# Editing a nanobody against a type II haloacid dehalogenase

The site on this type II haloacid dehalogenase from Rhodospirillales mixes nonpolar side chains with charged groups and exposed backbone. A binder must cover the greasy patches without stripping water from polar atoms that it leaves unpaired.

Target sequence: MDGIKALTFDTGGTILDWHTGFRNSLAAAGETYGETRDWADMANQIRRAALKRMLNLGKDAAPSYNFDGAHRAAVDEVLAANEMDMLSDPERHWIAYDVPHNFKCWSDFPAVLPRLRRRFICASFTILSFRIIIDTARANGLSWDAVISCEAIGKYKPLPEAYLMAAHFLQLEPAQICMVACHNFDLDAAKAVGFKTAFVRRPDEWGSAGAPDPTPNPAHDIIVDDFPTLVAQLGA

Starting nanobody: EVQLVESGGGLVQAGGSLRLSCAASGSITDDDNVGWYRQAPGKQRVVVASIFDDGFIYYSNSVKGRFTISRDNAKNTVYLQMNSLKPEDTAVYYCWLMRGLWESYWGQGTQVTVSS

Here is the predicted structure of the unmutated complex.
Amino acid sequence: MDGIKALTFDTGGTILDWHTGFRNSLAAAGETYGETRDWADMANQIRRAALKRMLNLGKDAAPSYNFDGAHRAAVDEVLAANEMDMLSDPERHWIAYDVPHNFKCWSDFPAVLPRLRRRFICASFTILSFRIIIDTARANGLSWDAVISCEAIGKYKPLPEAYLMAAHFLQLEPAQICMVACHNFDLDAAKAVGFKTAFVRRPDEWGSAGAPDPTPNPAHDIIVDDFPTLVAQLGA
Amino acid sequence: EVQLVESGGGLVQAGGSLRLSCAASGSITDDDNVGWYRQAPGKQRVVVASIFDDGFIYYSNSVKGRFTISRDNAKNTVYLQMNSLKPEDTAVYYCWLMRGLWESYWGQGTQVTVSS
């Protein structure tokens, strides 16, 4: 880890608790109509549908939507699949836009960020929209050095151009940057273009169903259970 | 589930060449990311070369111009041609494959030793 000058942070799941946000908003909407579903599973359905729309976006053509658009499409799809067609356009907007713009961060992160910023440039690097990160940073009291959204790059994770352009914006070589995430696909793509990698476990990201790929790959430079431990391993 | 088996490693004198092969137990398609990593004794596993699912090819600076990654999907095989080998290329070389967001596979590795 010698020579690291910057940390880039994945946000959805790694820092932001999307599962609880969607689960609680779906449950509240269901209560309004007297409907009962597996809200935790529906939250996970929304996440899977939204990620599917964002995977490799920009590979073949310039993107025509961002994650806010993908969230709305995912909410509409999942409501239809679960026979929840009664929700109004404003209610769908509330779940698909207002809720993600107010996701809570995991409690172990806010105190860690200022400590890391004393030693490193700390930038969010995310497939989420710029506005989601701006709004969630303000709601959670987070002060990033920079927000780097793939929507400004036009190539989304895990495309290699996304990572190379993030390094370009920071004016650093990939080897001077440590990507921080709770997902193997993100870190593996970053490492495949020369980033250092830190895996921070988030066992609660998908609720009780558990993450689809929970075991860190052996190539990660750092593997830790939480952000306070990451600070200790980075000497910050 | 995909199993990856590397071959072609061995002892070679500096300036020599080796070709590594990685055989996959299942079909490889252009939608898979593939790569070669290496780990020298006491060091971290680092990328050597990668082919991404959009056709982008990455080489680390230490091997650029000397190594060539390629794939033959009909044979379910990934290759690394290593020319102008140096003692600092001595490492265990690992094949890697990533499929979508949720599947990543590693081989058991093959030793390459470059003597001066």

Numbering is sequential along each chain and follows no antibody scheme. All structures and changes in binding are computed, not measured. Each mutant is compared with the template, the best design so far, from which it is made.

## W96→Y + L101→V

In the binder's CDR3, W96 rests against target D188 and A192, and L101 against target L55 and F185. With both edits, the binder may well bind far less avidly. No reliable pose emerges. The smaller side chains plausibly cover less surface, though their effects cannot be separated.

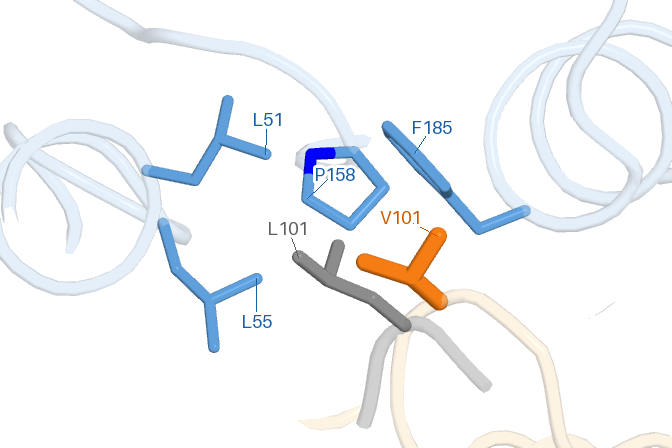
L101→V is overlaid on the template's pose, with the old side chain gray, the new one orange, and target L51, L55, P158 and F185 blue. The close-ups each come from a single predicted structure, whose polar contacts are dashed; the text follows the consensus of the predictions, so the two can differ.

## Y58→H

Y58, in CDR2, lies against target V193 and hydrogen-bonds to its backbone. This mutant is predicted to bind much less tightly than the template. Its placement is uncertain; histidine may be too short to reach that backbone.

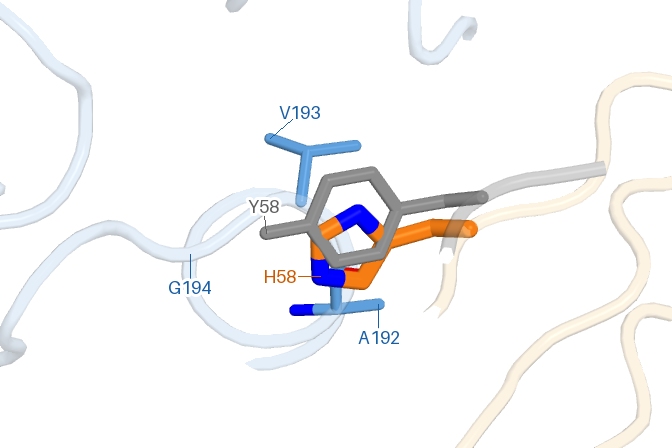
Y58→H is shown with target A192, V193 and G194.

## F52→Q + Y58→F

F52, in CDR2, covers target P160, A192 and V193, while binder Y58 bonds to the V193 backbone. Together, the edits appear to strongly disfavor predicted binding. The complex cannot be modelled with confidence. Losing the nonpolar ring at 52, the hydroxyl at 58, or both could be responsible.

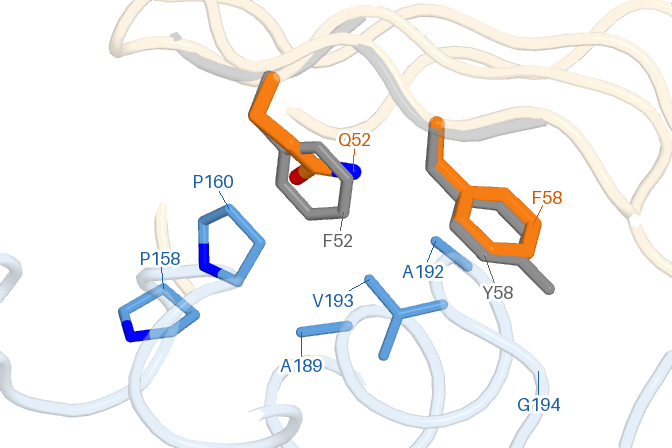
F52→Q + Y58→F is overlaid on the template's pose near target P160, A192, V193 and G194.

## F52→Y + D54→S

Binder F52 and D54 both touch target P160; D54 also meets target K59 and L159, close to the like-charged E161. The pair may render the binder far less potent in predicted binding. No dependable arrangement results. Any relief of charge repulsion is perhaps outweighed by lost packing or by a hydroxyl pushed into a nonpolar patch.

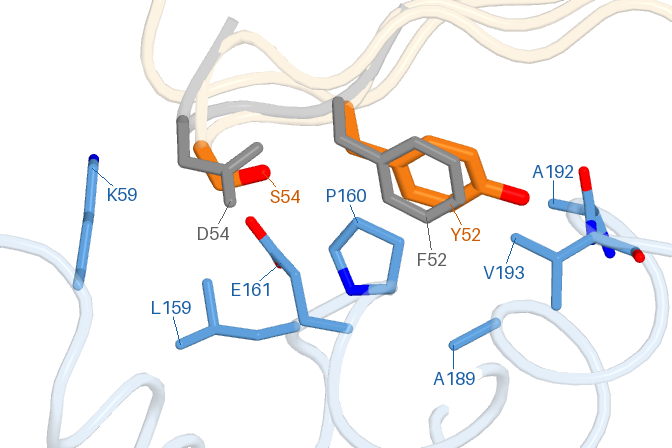
F52→Y + D54→S is overlaid on the template's pose near target K59, P160, E161 and V193.

## N33→S

N33, in CDR1, makes no lasting contact with the target. With serine here, the binder is expected to bind far less avidly. Its pose becomes uncertain, which the contacts do not explain; N33 might help shape the binder's loops.

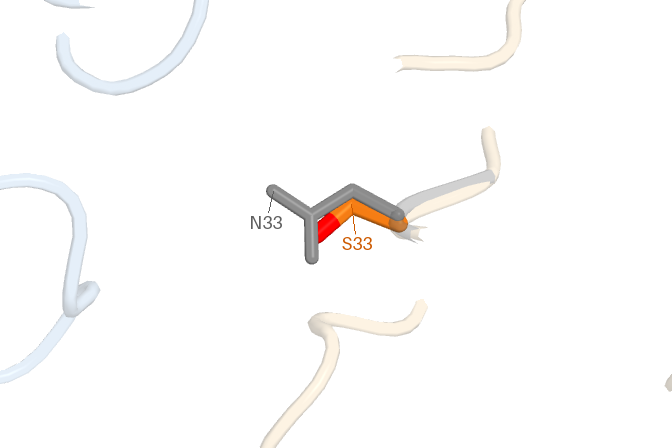
N33→S is shown with no target residue near enough to draw.

## F52→L

The ring of binder F52 spans target P160, A192 and V193. The leucine mutant is predicted to bind far less tightly than the template. It has no well-defined pose, suggesting that a branched hydrophobic group cannot stand in for the flat ring.

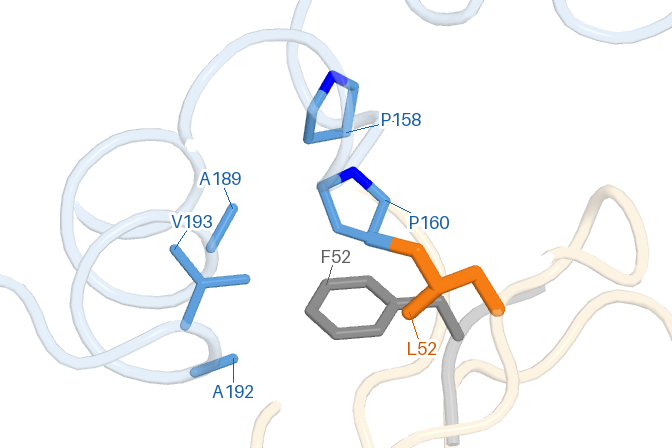
F52→L is shown beside target P158, P160, A192 and V193.

## L101→R

Binder L101 sits against target L55 and F185. Taken on its own, arginine appears to disfavor modelled binding heavily. Its contacts are unresolved, but a long, charged side chain probably suits these nonpolar neighbors poorly.

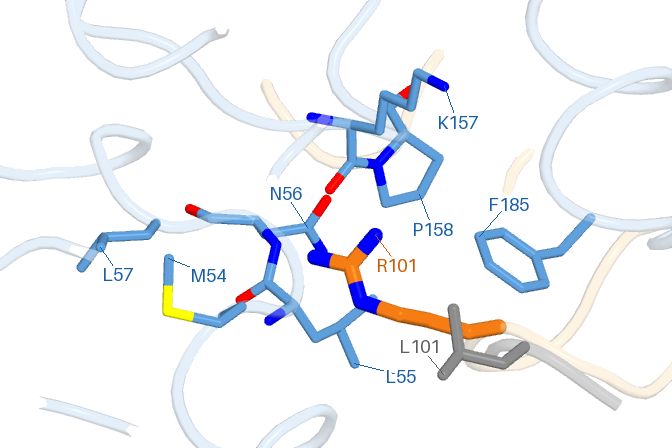
L101→R is overlaid on the template's pose near target L55, K157, P158 and F185.

## G100→S

G100, in CDR3, only grazes target F185. The edit may render the binder less potent than the template in computed binding. S100 holds no steady contact, although the backbone of binder R45 gains a hydrogen bond to target K191. Glycine may allow a loop shape that serine strains.

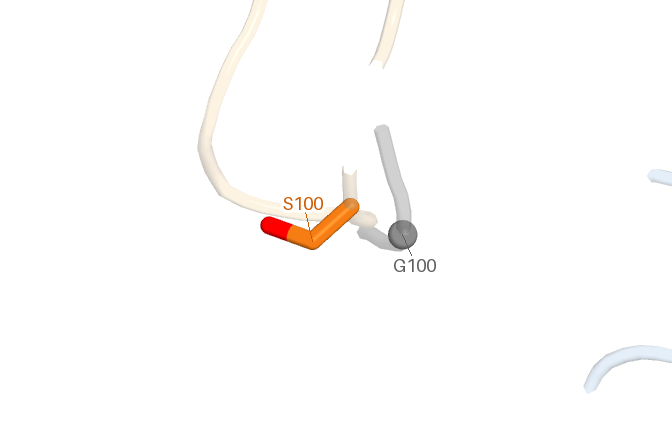
G100→S is shown without target residues, as none lies close enough.

## D54→E

Binder D54 touches target K59, L159 and P160, near E161. With glutamate, the binder is predicted to bind much less avidly. No credible pose is found. The longer side chain may crowd the site or bring its charge nearer target E161.

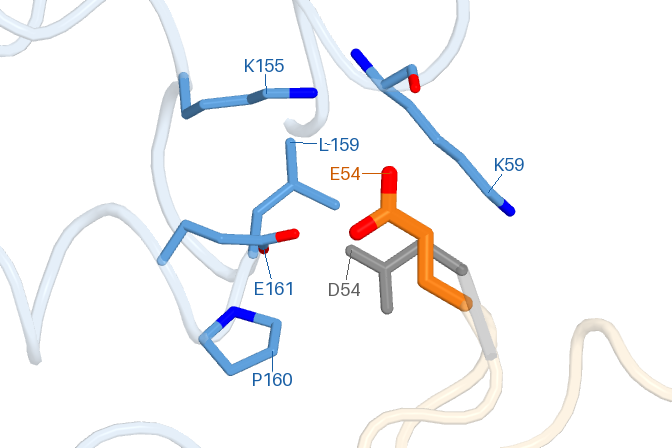
D54→E is shown with target K59, L159, P160 and E161.

## L101→S

Binder L101 makes nonpolar contact with target L55 and F185. The serine mutant is expected to bind far less tightly than the template. Its position on the target is unclear; a small polar residue probably leaves this patch uncovered.

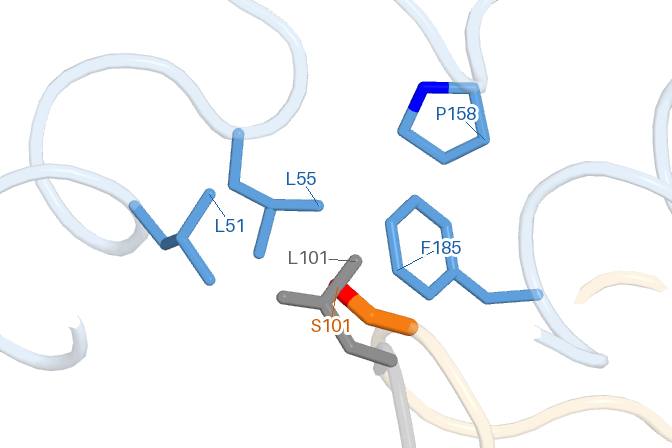
L101→S is overlaid on the template's pose near target L51, L55, P158 and F185.

## F52→N

Binder F52 lies across target P160, A192 and V193. On its own, asparagine appears to sharply disfavor predicted binding. No contacts can be trusted, but a short amide seems a poor substitute for a broad nonpolar face.

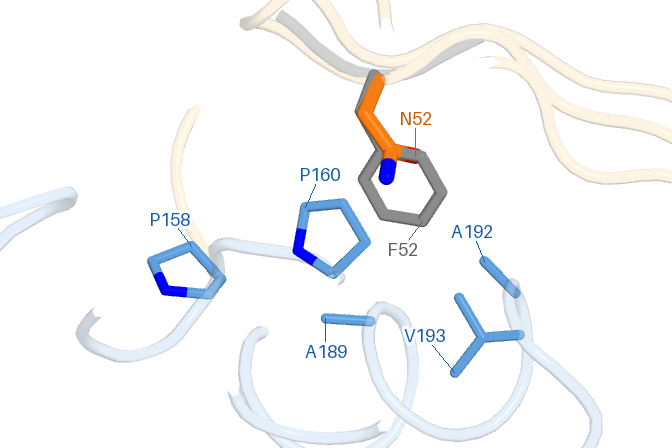
F52→N is overlaid on the template's pose near target P160, A192 and V193.

## F52→N + L101→Y

Binder F52 covers the patch around target P160, and binder L101 meets target L55 and F185. The two edits may render the binder far less potent in modelled binding. The pose is again unresolved. F52→N alone already brings a large loss, so the tyrosine cannot be judged.

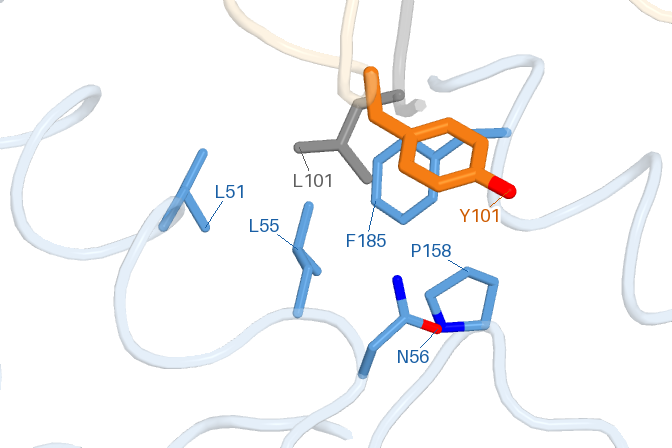
L101→Y is shown with target L55, N56, P158 and F185.

## F56→L

F56, in CDR2, leans on target P160 and L164. With leucine, the binder is predicted to bind more avidly, and this mutant becomes the template. L56 keeps those neighbors and adds target E161, while the backbone of binder R45 gains a hydrogen bond to target K191. Leucine may fit this helix more snugly than a rigid ring. The R45 bond also arises with G100→S, so it seems insufficient to explain the gain.

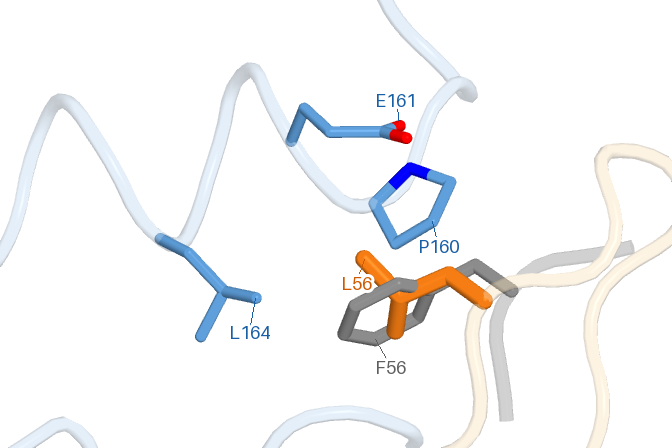
F56→L is shown against target P160, E161 and L164.

## D54→N

In the L56 template, binder D54 still touches target K59, L159 and P160, near E161. The asparagine mutant may well bind less tightly, by prediction, and is set aside. N54 hydrogen-bonds to target E161 and keeps P160, but loses K59 and L159. That packing, perhaps with attraction to the lysine, may be worth more than the new bond.

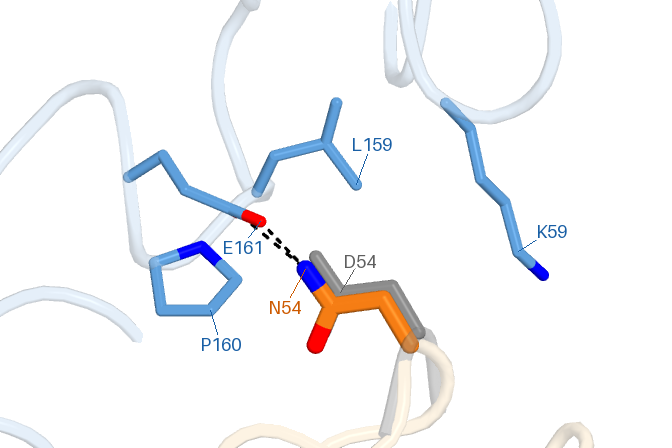
D54→N is shown with target K59, L159, P160 and E161.

## Y58→R

Binder Y58 now touches target V193 and G194 and bonds to the V193 backbone. Taken on its own, arginine appears to strongly disfavor computed binding. No convincing pose remains. Arginine can donate hydrogen bonds, but probably cannot reproduce a hydroxyl held in place by a well-packed ring.

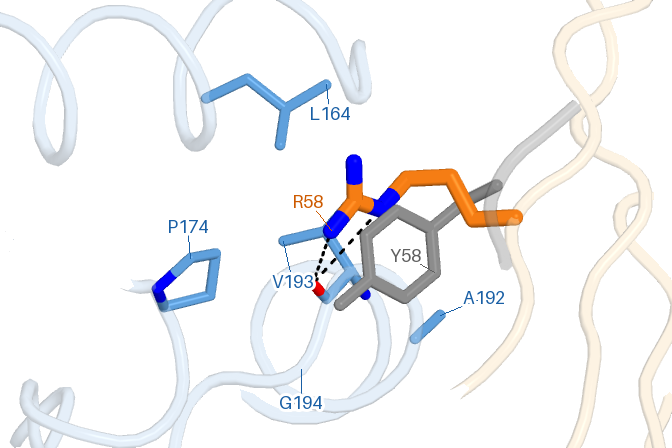
Y58→R is shown near target L164, A192, V193 and G194.

## D53→S + W102→Y

In the template, D53 of CDR2 forms a salt bridge with target K59, and W102 of CDR3 contacts target F185, P212 and D213. The pair is predicted to render the binder far more potent at binding, and both edits join the template. S53 only brushes K59, while Y102 keeps P212 and D213 but leaves F185. These lost contacts do not explain the gain. A smaller ring might let CDR3 settle better, but neither edit is tested alone.

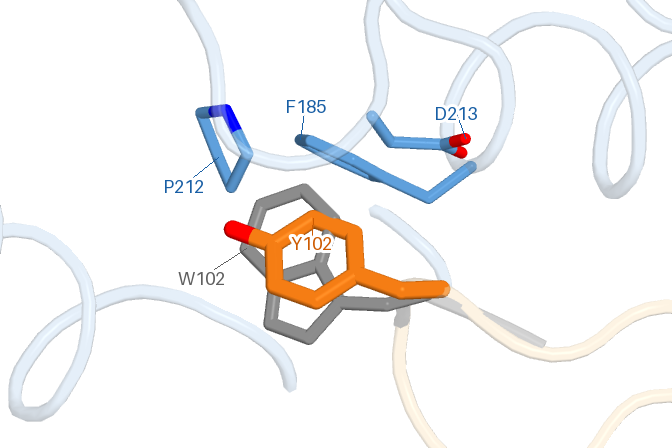
W102→Y is shown with target F185, P212 and D213.

## D54→N + Y102→W

Binder D54 meets target K59, L159 and P160, and binder Y102 rests on target P212 and D213. With both edits, the binder is expected to bind far less avidly, so the template stands. N54 bonds to target E161 but loses L159, and W102 regains target F185. Binder S104 gains a hydrogen bond to target N217, while binder L56 and Y58 both lose target L164, suggesting a shift of CDR2. D54→N is unfavorable on the earlier template, so tryptophan cannot take all the blame.

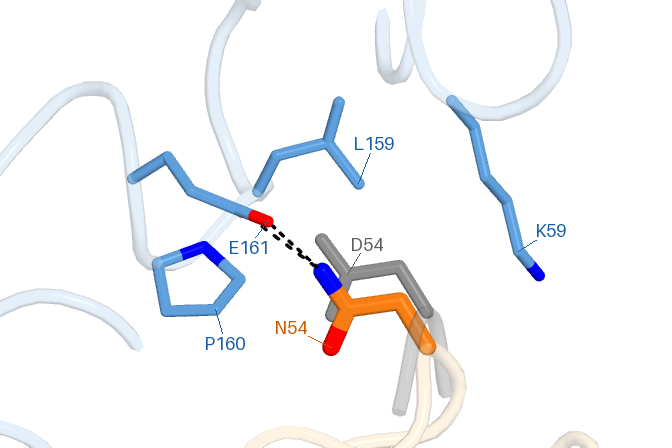
D54→N is shown beside target K59, L159, P160 and E161.

## The design with D53→S + F56→L + W102→Y

The best design carries these three edits and is predicted, with a confidently modelled interface, to bind far better than the starting nanobody.

Final sequence: EVQLVESGGGLVQAGGSLRLSCAASGSITDDDNVGWYRQAPGKQRVVVASIFSDGLIYYSNSVKGRFTISRDNAKNTVYLQMNSLKPEDTAVYYCWLMRGLYESYWGQGTQVTVSS

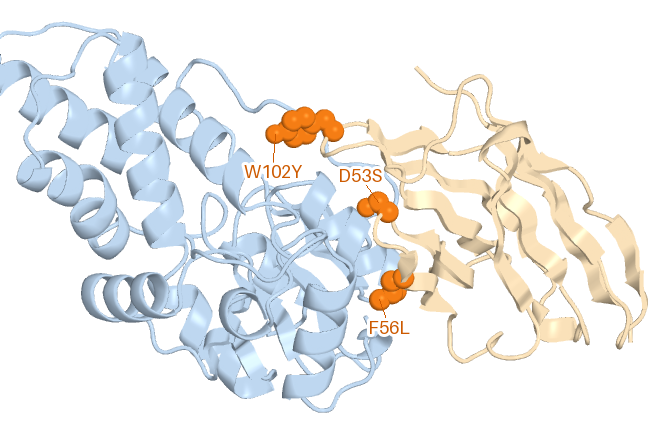
The final complex shows the target in pale blue and the binder in pale orange, with D53→S, F56→L and W102→Y as orange spheres.

## What the predictions favor

The predictions favor a nonpolar CDR2 face over target P160, L164, A192 and V193: phenylalanine at binder position 52, leucine at 56, and tyrosine at 58, which bonds to the V193 backbone. In CDR3, they favor L101 against target L55, P158 and F185. Binder Y102, beside target P212 and D213, is favored in combination with S53. At binder position 54, aspartate is preferred to glutamate or asparagine despite the nearby target E161.

Other modelled contacts are untested by edits. Binder Y37 and S50 bond to the backbone of target A192, and binder W96 and M98 cover target A192 and F185, respectively. Binder D31 forms a salt bridge with target K59, and binder N61 bonds to target E173.

For the binder, the predictions argue against leucine or asparagine at 52, histidine or arginine at 58, and serine or arginine at 101. They also disfavor serine in place of N33 or G100, even though those residues make little or no contact with the target.